# Interface variants of an antibody Fv against an SMI1/KNR4 family protein

Target, an SMI1/KNR4 family protein from Actinomycetes: MSRIAELWAAGDVPEWDGLYRADGSAREVEIDSAALSWFDLGAPLDLEELLRGDPEGMTTYGIHPDCFAELPDGSGFVCGGDGAHGSEGFFARLDTDRNLVWVVSMGDSNPFEKVEVHGTAARFFNSLGNSIEIDLTDHDFQL

Starting Fv: VH: QVQLVQSGAEVKKPGASVKVSCKAFGYTFTDYYIHWVRQAPGQGLEWVGWIDPEDGDTNYAQKFQGRVTMTRDTSISTAYMELSRLRSDDTAVYYCARTGDFPGVLLIWGQGTMVTVSS VL: DIQMTQSPSSVSASVGDRVTIACRASESILVELNWYQQRPGKAPQLLIYAAKKLESGVPSRFSGSGSGTDFTLTINSLQPEDFATYYCQQGVIPPYTFGGGTKLEIK

In silico complex, binder last:
Amino acid sequence: MSRIAELWAAGDVPEWDGLYRADGSAREVEIDSAALSWFDLGAPLDLEELLRGDPEGMTTYGIHPDCFAELPDGSGFVCGGDGAHGSEGFFARLDTDRNLVWVVSMGDSNPFEKVEVHGTAARFFNSLGNSIEIDLTDHDFQL
Amino acid sequence: QVQLVQSGAEVKKPGASVKVSCKAFGYTFTDYYIHWVRQAPGQGLEWVGWIDPEDGDTNYAQKFQGRVTMTRDTSISTAYMELSRLRSDDTAVYYCARTGDFPGVLLIWGQGTMVTVSS
Amino acid sequence: DIQMTQSPSSVSASVGDRVTIACRASESILVELNWYQQRPGKAPQLLIYAAKKLESGVPSRFSGSGSGTDFTLTINSLQPEDFATYYCQQGVIPPYTFGGGTKLEIK
Repeated sequence: MSRIAELWAAGDVPEWDGLYRADGSAREVEIDSAALSWFDLGAPLDLEELLRGDPEGMTTYGIHPDCFAELPDGSGFVCGGDGAHGSEGFFARLDTDRNLVWVVSMGDSNPFEKVEVHGTAARFFNSLGNSIEIDLTDHDFQL
Repeated sequence: QVQLVQSGAEVKKPGASVKVSCKAFGYTFTDYYIHWVRQAPGQGLEWVGWIDPEDGDTNYAQKFQGRVTMTRDTSISTAYMELSRLRSDDTAVYYCARTGDFPGVLLIWGQGTMVTVSS
Repeated sequence: DIQMTQSPSSVSASVGDRVTIACRASESILVELNWYQQRPGKAPQLLIYAAKKLESGVPSRFSGSGSGTDFTLTINSLQPEDFATYYCQQGVIPPYTFGGGTKLEIK
């Protein structure tokens, strides 16, 4: 079980902005805070190294009731919500057994409160009504 | 101090309606969901529904759909639950509960309101 | 709807005993499992959220474990104030259903 899958099963996500996949790979994420006018993937991350330097670098996640949806192709679910602090947010993809496929954790996105799914895309809305759209068929989240 | 204070006990006849109030103190009323949970005498907890006080959006358990209405008045920080066409098996203590940081976690509970339905 | 099944429905125990209460969800609720204590005549009180995280002020003799569908509340070294009814509740999606409860009685 990858380190991110262990955190997820413990009810936590990393505090560092990133895309964390269940296979253990991770990448930096950059956003313009809660405005969400852009969302960019960056360099590879090493979550194990980050946690070695700050073993408490995690936050409890909680799923927002309006931010949970079954994918129309039957491949699983998407969800999103908040961390323990009011500026934190996340969104995630789950398989058909609701196991983690990947999670995006962000310290300054604000919580995600709604998701809309259209075809192969999911659009996650934060508490201000701003959004990020993910193409679920693109492993690099290219739009 | 954060608390929820509910209206007093009610005795009703079958077929009537009851409206229970839940007044919030010590926090920003629109920031947290209010859940309603009931407990028949000697029985367990049963989720009735929730309201988002910010926009008035609601979700009701299927068993109560069509008989329950949850509302709020943000000017007085008060949530309401109305249950219509009462039956004897609606006799219960009705609790309101506010979430904590996470909407599915019921942190702050009101004291409960006993509703008795008898002929 | 996600059904929550608790076992046992009641248990008799003595002060100082270790007690384990089980909760099973009809489908995965990830870690979104909460535990509540209810003393007679009182409103429920949150003990544990997110399966294993203790709410502020809850004694460390309480612990939770599990993820997915199978969850456990453990009370190490029971105290007199622990004789109450315990409920699990899933917090992932509405309706936010409760388990049937476990009544812990003094032996």

The site centres on target residues T60 to F68, where a strand leads into the H64–P65–D66 loop. Around it lie target A9 to D12, D82 to A84, and R98. In the starting design, CDR-H3 covers target G62 and G83, CDR-L1 spans from target A9 to R98, CDR-L2 pairs with target D12, and CDR-L3 meets target P65 and F68.

All structures and binding outcomes described here are computed predictions, not measurements. Binder residues are marked heavy or light and numbered sequentially along each chain. Each trial is compared with the baseline, the best design so far, which is initially the starting Fv.

## CDR-H3 and the light-chain loops L1 and L2

Relative to the baseline, heavy F102->W/light S28->R weakens the predicted association with the target. Heavy F102 lies against target T60, Y61, G62, D82 and G83, while light S28 touches target R98 and hydrogen-bonds to it through the backbone. Both replacements are larger and may crowd these contacts, but the variant has no reliable bound structure, and neither swap can be singled out.

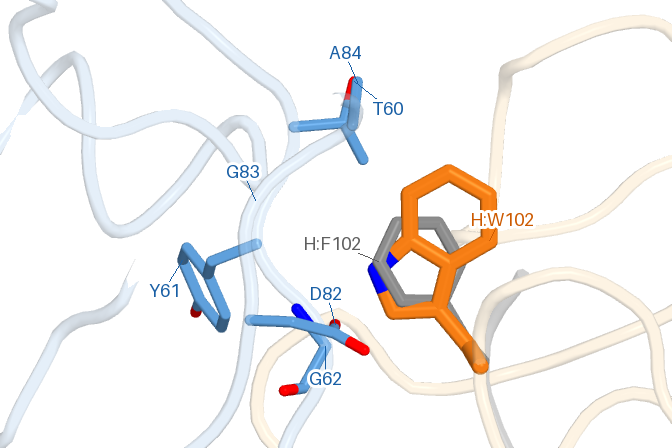
Heavy F102->W is shown beside target T60 to G62 and D82 to A84, with the old side chain gray, the new one orange and target residues blue. These views use one predicted model apiece and draw its polar contacts as dashes; a bond that most other predictions lack is treated as absent in the text.

Consider light V31->F, which tends to worsen modelled binding. The valine sits against target A9, G11 and Y61, at the end of a helix. A phenyl ring may need more room than this spot offers, although its placement is too uncertain to show a clash.

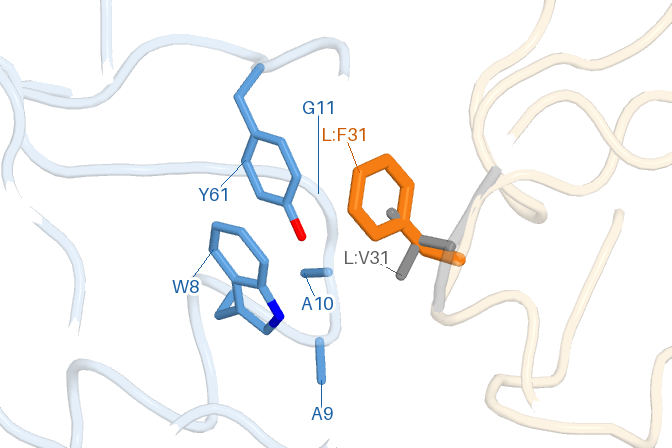
Light V31->F is shown with target W8 to G11 and Y61.

For predicted binding, heavy F102->S/light L30->Q is harmful. Serine removes the ring that covers target G62 and G83, and glutamine puts a polar amide where leucine meets target L94 and R98. Lost nonpolar contact is a plausible cause at either position, but no dependable complex emerges.

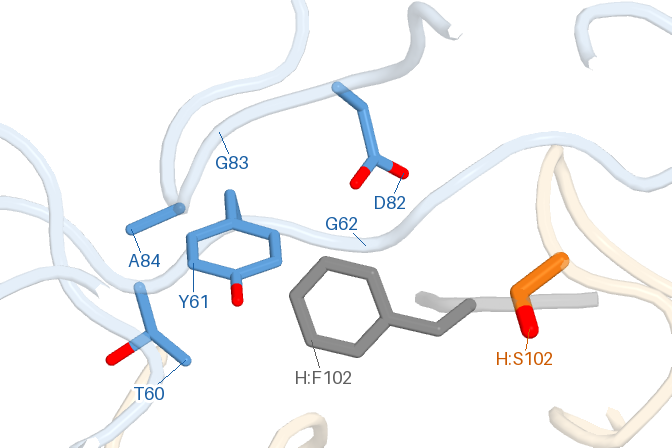
Heavy F102->S is shown with target T60 to G62 and D82 to A84.

Our calculations indicate that light S28->L disfavors complex formation, and they leave the new contacts unresolved. Leucine could in principle keep the serine's backbone hydrogen bond to target R98. The loss may therefore reflect side-chain bulk, a reading compatible with the earlier arginine variant.

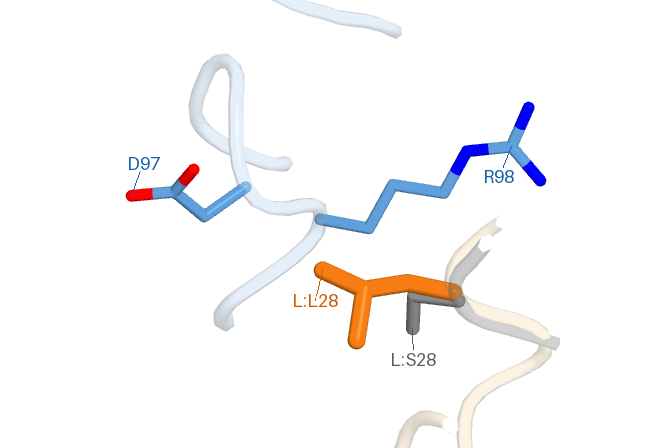
Light S28->L is shown near target D97 and R98.

It seems that heavy F102->T, placed in the baseline, is unfavorable to predicted binding. Target G62 and G83 have no side chains, so they expose backbone on which a flat ring can rest. The short, branched threonine probably cannot cover that surface, though the model does not place it with confidence.

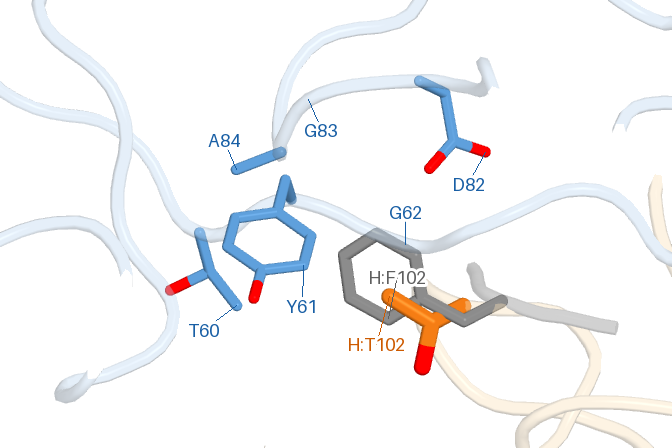
Heavy F102->T is shown with target Y61, G62, D82 and G83.

The light K52->F variant loses predicted affinity. The lysine rests against target A10 without forming a salt bridge, and the swap replaces its flexible, charged chain with a rigid ring. With no trustworthy structure for the variant, this contact does not explain the result.

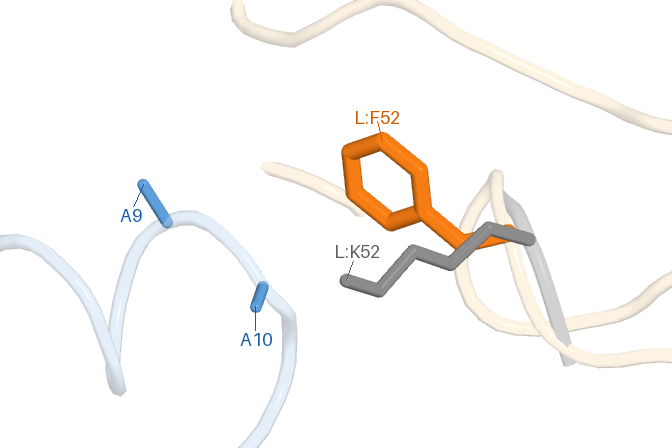
Light K52->F is shown beside target A9 and A10.

Relative to the baseline, light V31->Y weakens the modelled association. Tyrosine offers a hydroxyl that phenylalanine lacks, yet it too yields no settled arrangement where valine meets target A9, G11 and Y61. Size is the likelier shared problem.

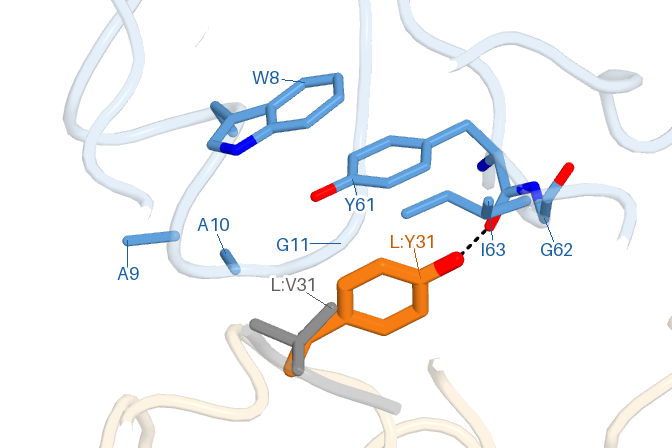
Light V31->Y is shown with target W8 to G11 and Y61 to I63.

Consider heavy D101->N/light V31->M, which tends to worsen computed binding. Heavy D101 only grazes target D82 and A84, and asparagine removes its charge. Methionine is flexible but longer than the valine beside target G11. The binding mode is uncertain and the two effects cannot be separated, though the result fits a preference for a compact light residue 31.

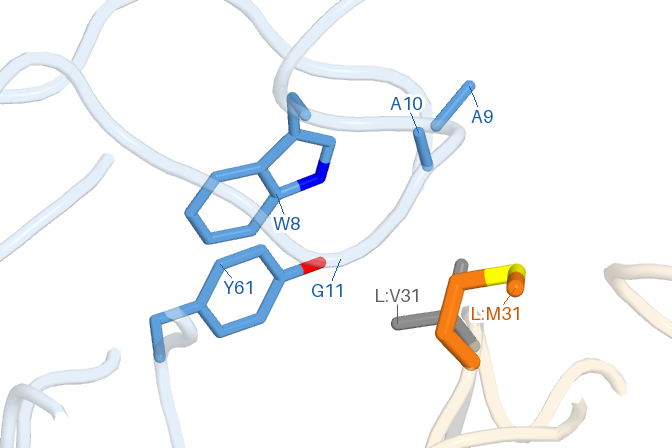
Light V31->M is shown with target W8 to G11 and Y61.

For binding to the target, light E27->D is predicted to be harmful. The glutamate forms a salt bridge with target R98. Aspartate keeps the charge but is one methylene shorter, so reach may matter, an inference that lacks a reliable variant structure. The starting design remains the baseline.

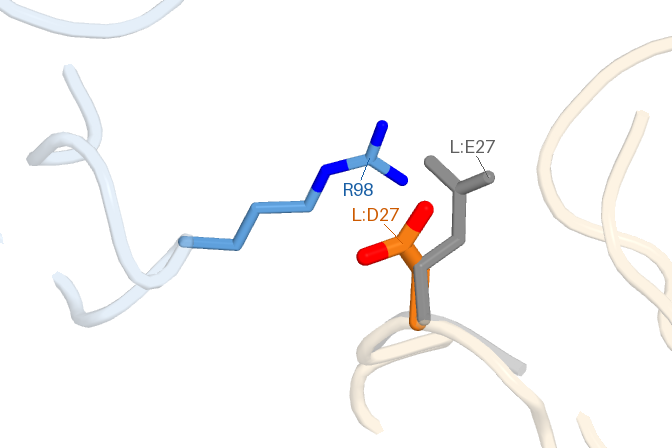
Light E27->D is shown with target R98.

## The light chain around target I63 and P65

Our calculations indicate that light E32->Q/light P94->T strongly favors complex formation. Light E32 hydrogen-bonds to the backbone of target I63, and the glutamine packs against that residue. The threonine keeps the proline's contact with target P65. Elsewhere, heavy F102 gains target A84 and light L30 gains target I63.

A neutral amide is probably easier to bury beside isoleucine than a carboxylate, while threonine offers a hydroxyl and a less constrained backbone. Either could account for the gain, and both swaps enter the baseline.

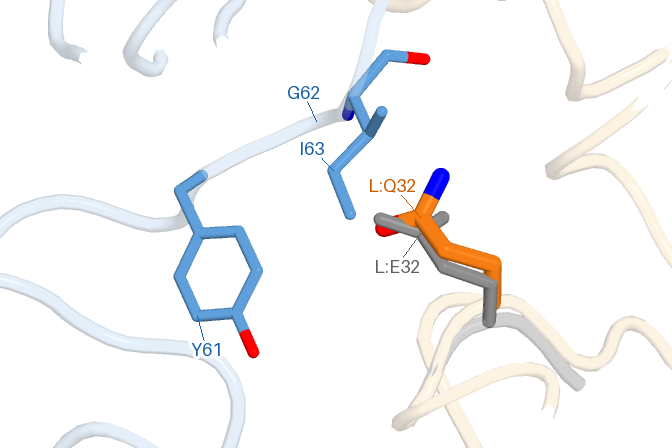
Light E32->Q is shown with target Y61, G62 and I63.

It seems that light Q32->F, placed in this baseline, is highly unfavorable to modelled binding. The glutamine fits against target I63, whereas the phenylalanine variant cannot be positioned with confidence. Removing the charge is thus not enough, and the position probably needs a slim side chain that can hydrogen-bond. Glutamine is retained.

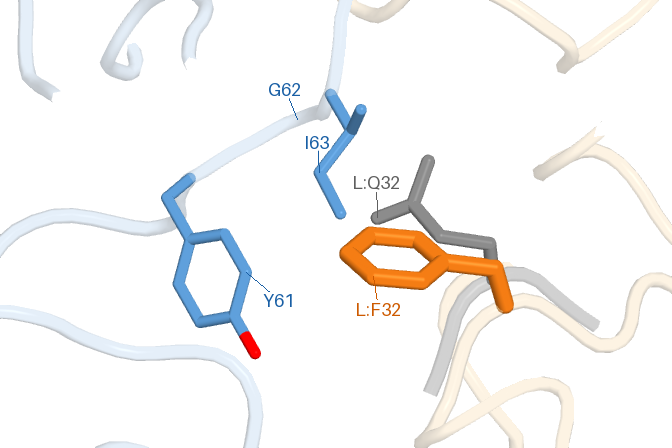
Light Q32->F is shown with target Y61, G62 and I63.

The light V92->F variant gains predicted affinity. In the baseline the valine contacts target I63 and F68, and phenylalanine keeps both partners. The larger ring presumably covers this hydrophobic patch more fully. The swap is carried forward.

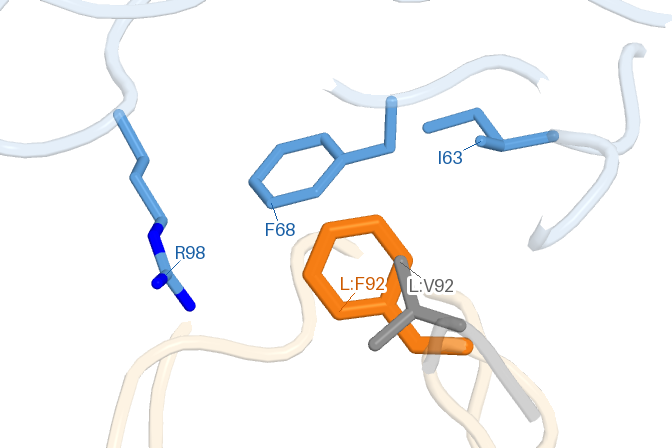
Light V92->F is shown with target I63, F68 and R98.

## CDR-H3 and its light-chain neighbours

Relative to the baseline, heavy P103->T/light Y96->L strengthens the predicted association. The threonine keeps the proline's contact with target H64, adds target P65, and makes a backbone hydrogen bond to target D82, plausibly through the amide hydrogen that proline lacks. The leucine settles against target P65, which the tyrosine hardly reaches.

Heavy Y33 also gains contact with target H64, and heavy W50 with target D66. Against this, light V31 loosens from target Y61, and heavy D52 comes near the like-charged target E113. Neither swap is tested alone, and both join the baseline.

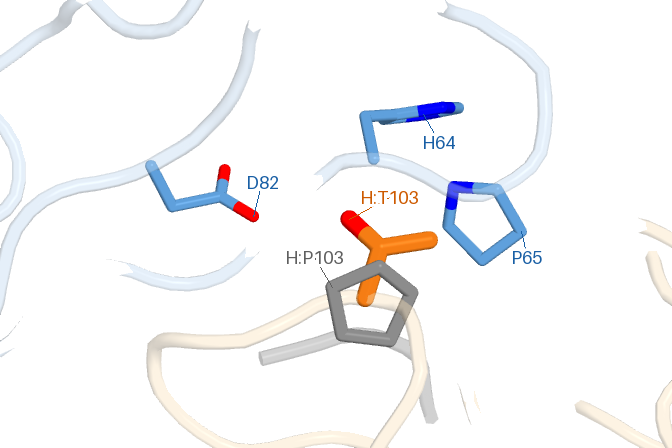
Heavy P103->T is shown with target H64, P65 and D82.

Consider heavy T103->S/light V31->W, which tends to worsen predicted binding greatly. Serine keeps target H64 but loses target P65 and the bond to target D82, suggesting that the threonine methyl helps seat the loop. Tryptophan packs against target G11 and Y61, which valine now only brushes, and hydrogen-bonds to the latter. However, light L30 loses target I63 and light K53 loses target G11, so the large ring may displace its neighbours. The cost cannot be assigned to one swap, and neither is kept.

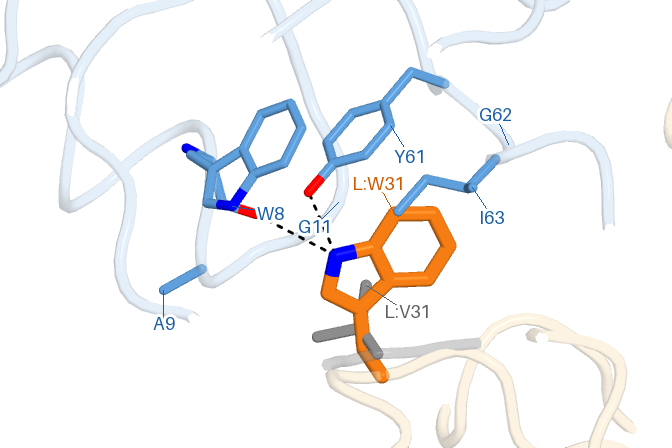
Light V31->W is shown with target W8, A9, G11 and Y61 to I63.

For computed binding, heavy F102->S on its own is harmful. Serine hydrogen-bonds to target D82 but gives up the ring's packing across target T60 to G62 and D82 to A84. Heavy T103 loses its bond to target D82, heavy D101 loses target A84, and light K53 loses target G11, although light V31 regains target Y61. The new polar contact apparently cannot replace broad aromatic packing, so phenylalanine stays.

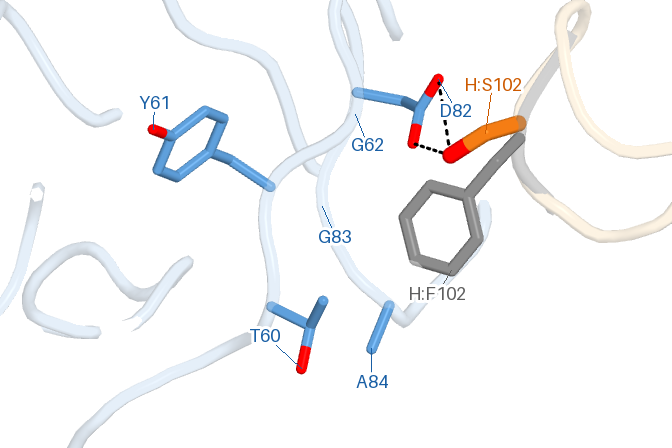
Heavy F102->S is shown beside target T60 to G62 and D82 to A84.

## The interface as a whole

The best design carries heavy P103->T and light E32->Q/V92->F/P94->T/Y96->L. It is predicted to bind far better than the start, and its interface is modelled with confidence.

Final Fv: VH: QVQLVQSGAEVKKPGASVKVSCKAFGYTFTDYYIHWVRQAPGQGLEWVGWIDPEDGDTNYAQKFQGRVTMTRDTSISTAYMELSRLRSDDTAVYYCARTGDFTGVLLIWGQGTMVTVSS VL: DIQMTQSPSSVSASVGDRVTIACRASESILVQLNWYQQRPGKAPQLLIYAAKKLESGVPSRFSGSGSGTDFTLTINSLQPEDFATYYCQQGFITPLTFGGGTKLEIK

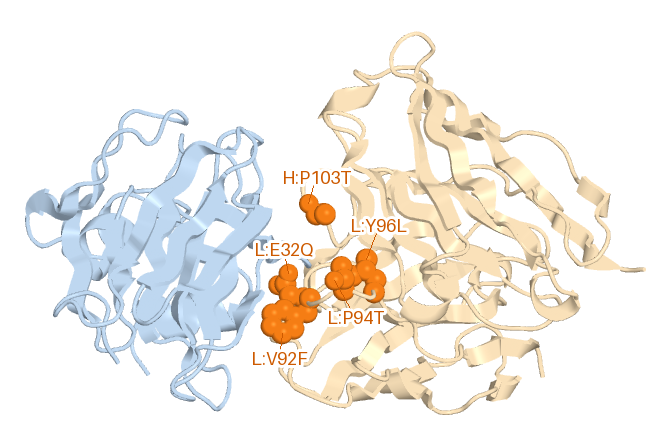
The final complex is shown with the target pale blue, the binder pale orange and the side chains that differ from the start as orange spheres.

At the centre of the site, the predictions favor phenylalanine at heavy 102, over the target's glycines, and at light 92, on target I63 and F68. They favor light Q32 and T94 as a pair: in the final model, the glutamine hydrogen-bonds to the backbone of target I63, and the threonine to target P65 and D66. Heavy T103 and light L96, also favored together, pack around target P65, with the threonine backbone bonded to target D82.

At the rim, the predictions favor a full-length glutamate at light 27 and a small serine at light 28 for target R98, a compact valine at light 31, and lysine over phenylalanine at light 52. The salt bridge from light K53 to target D12 appears in both the starting and final designs, but no trial tests it. The changes to avoid are added bulk at light 28, 31 or 32, a shorter acid at light 27, and a small polar residue at heavy 102.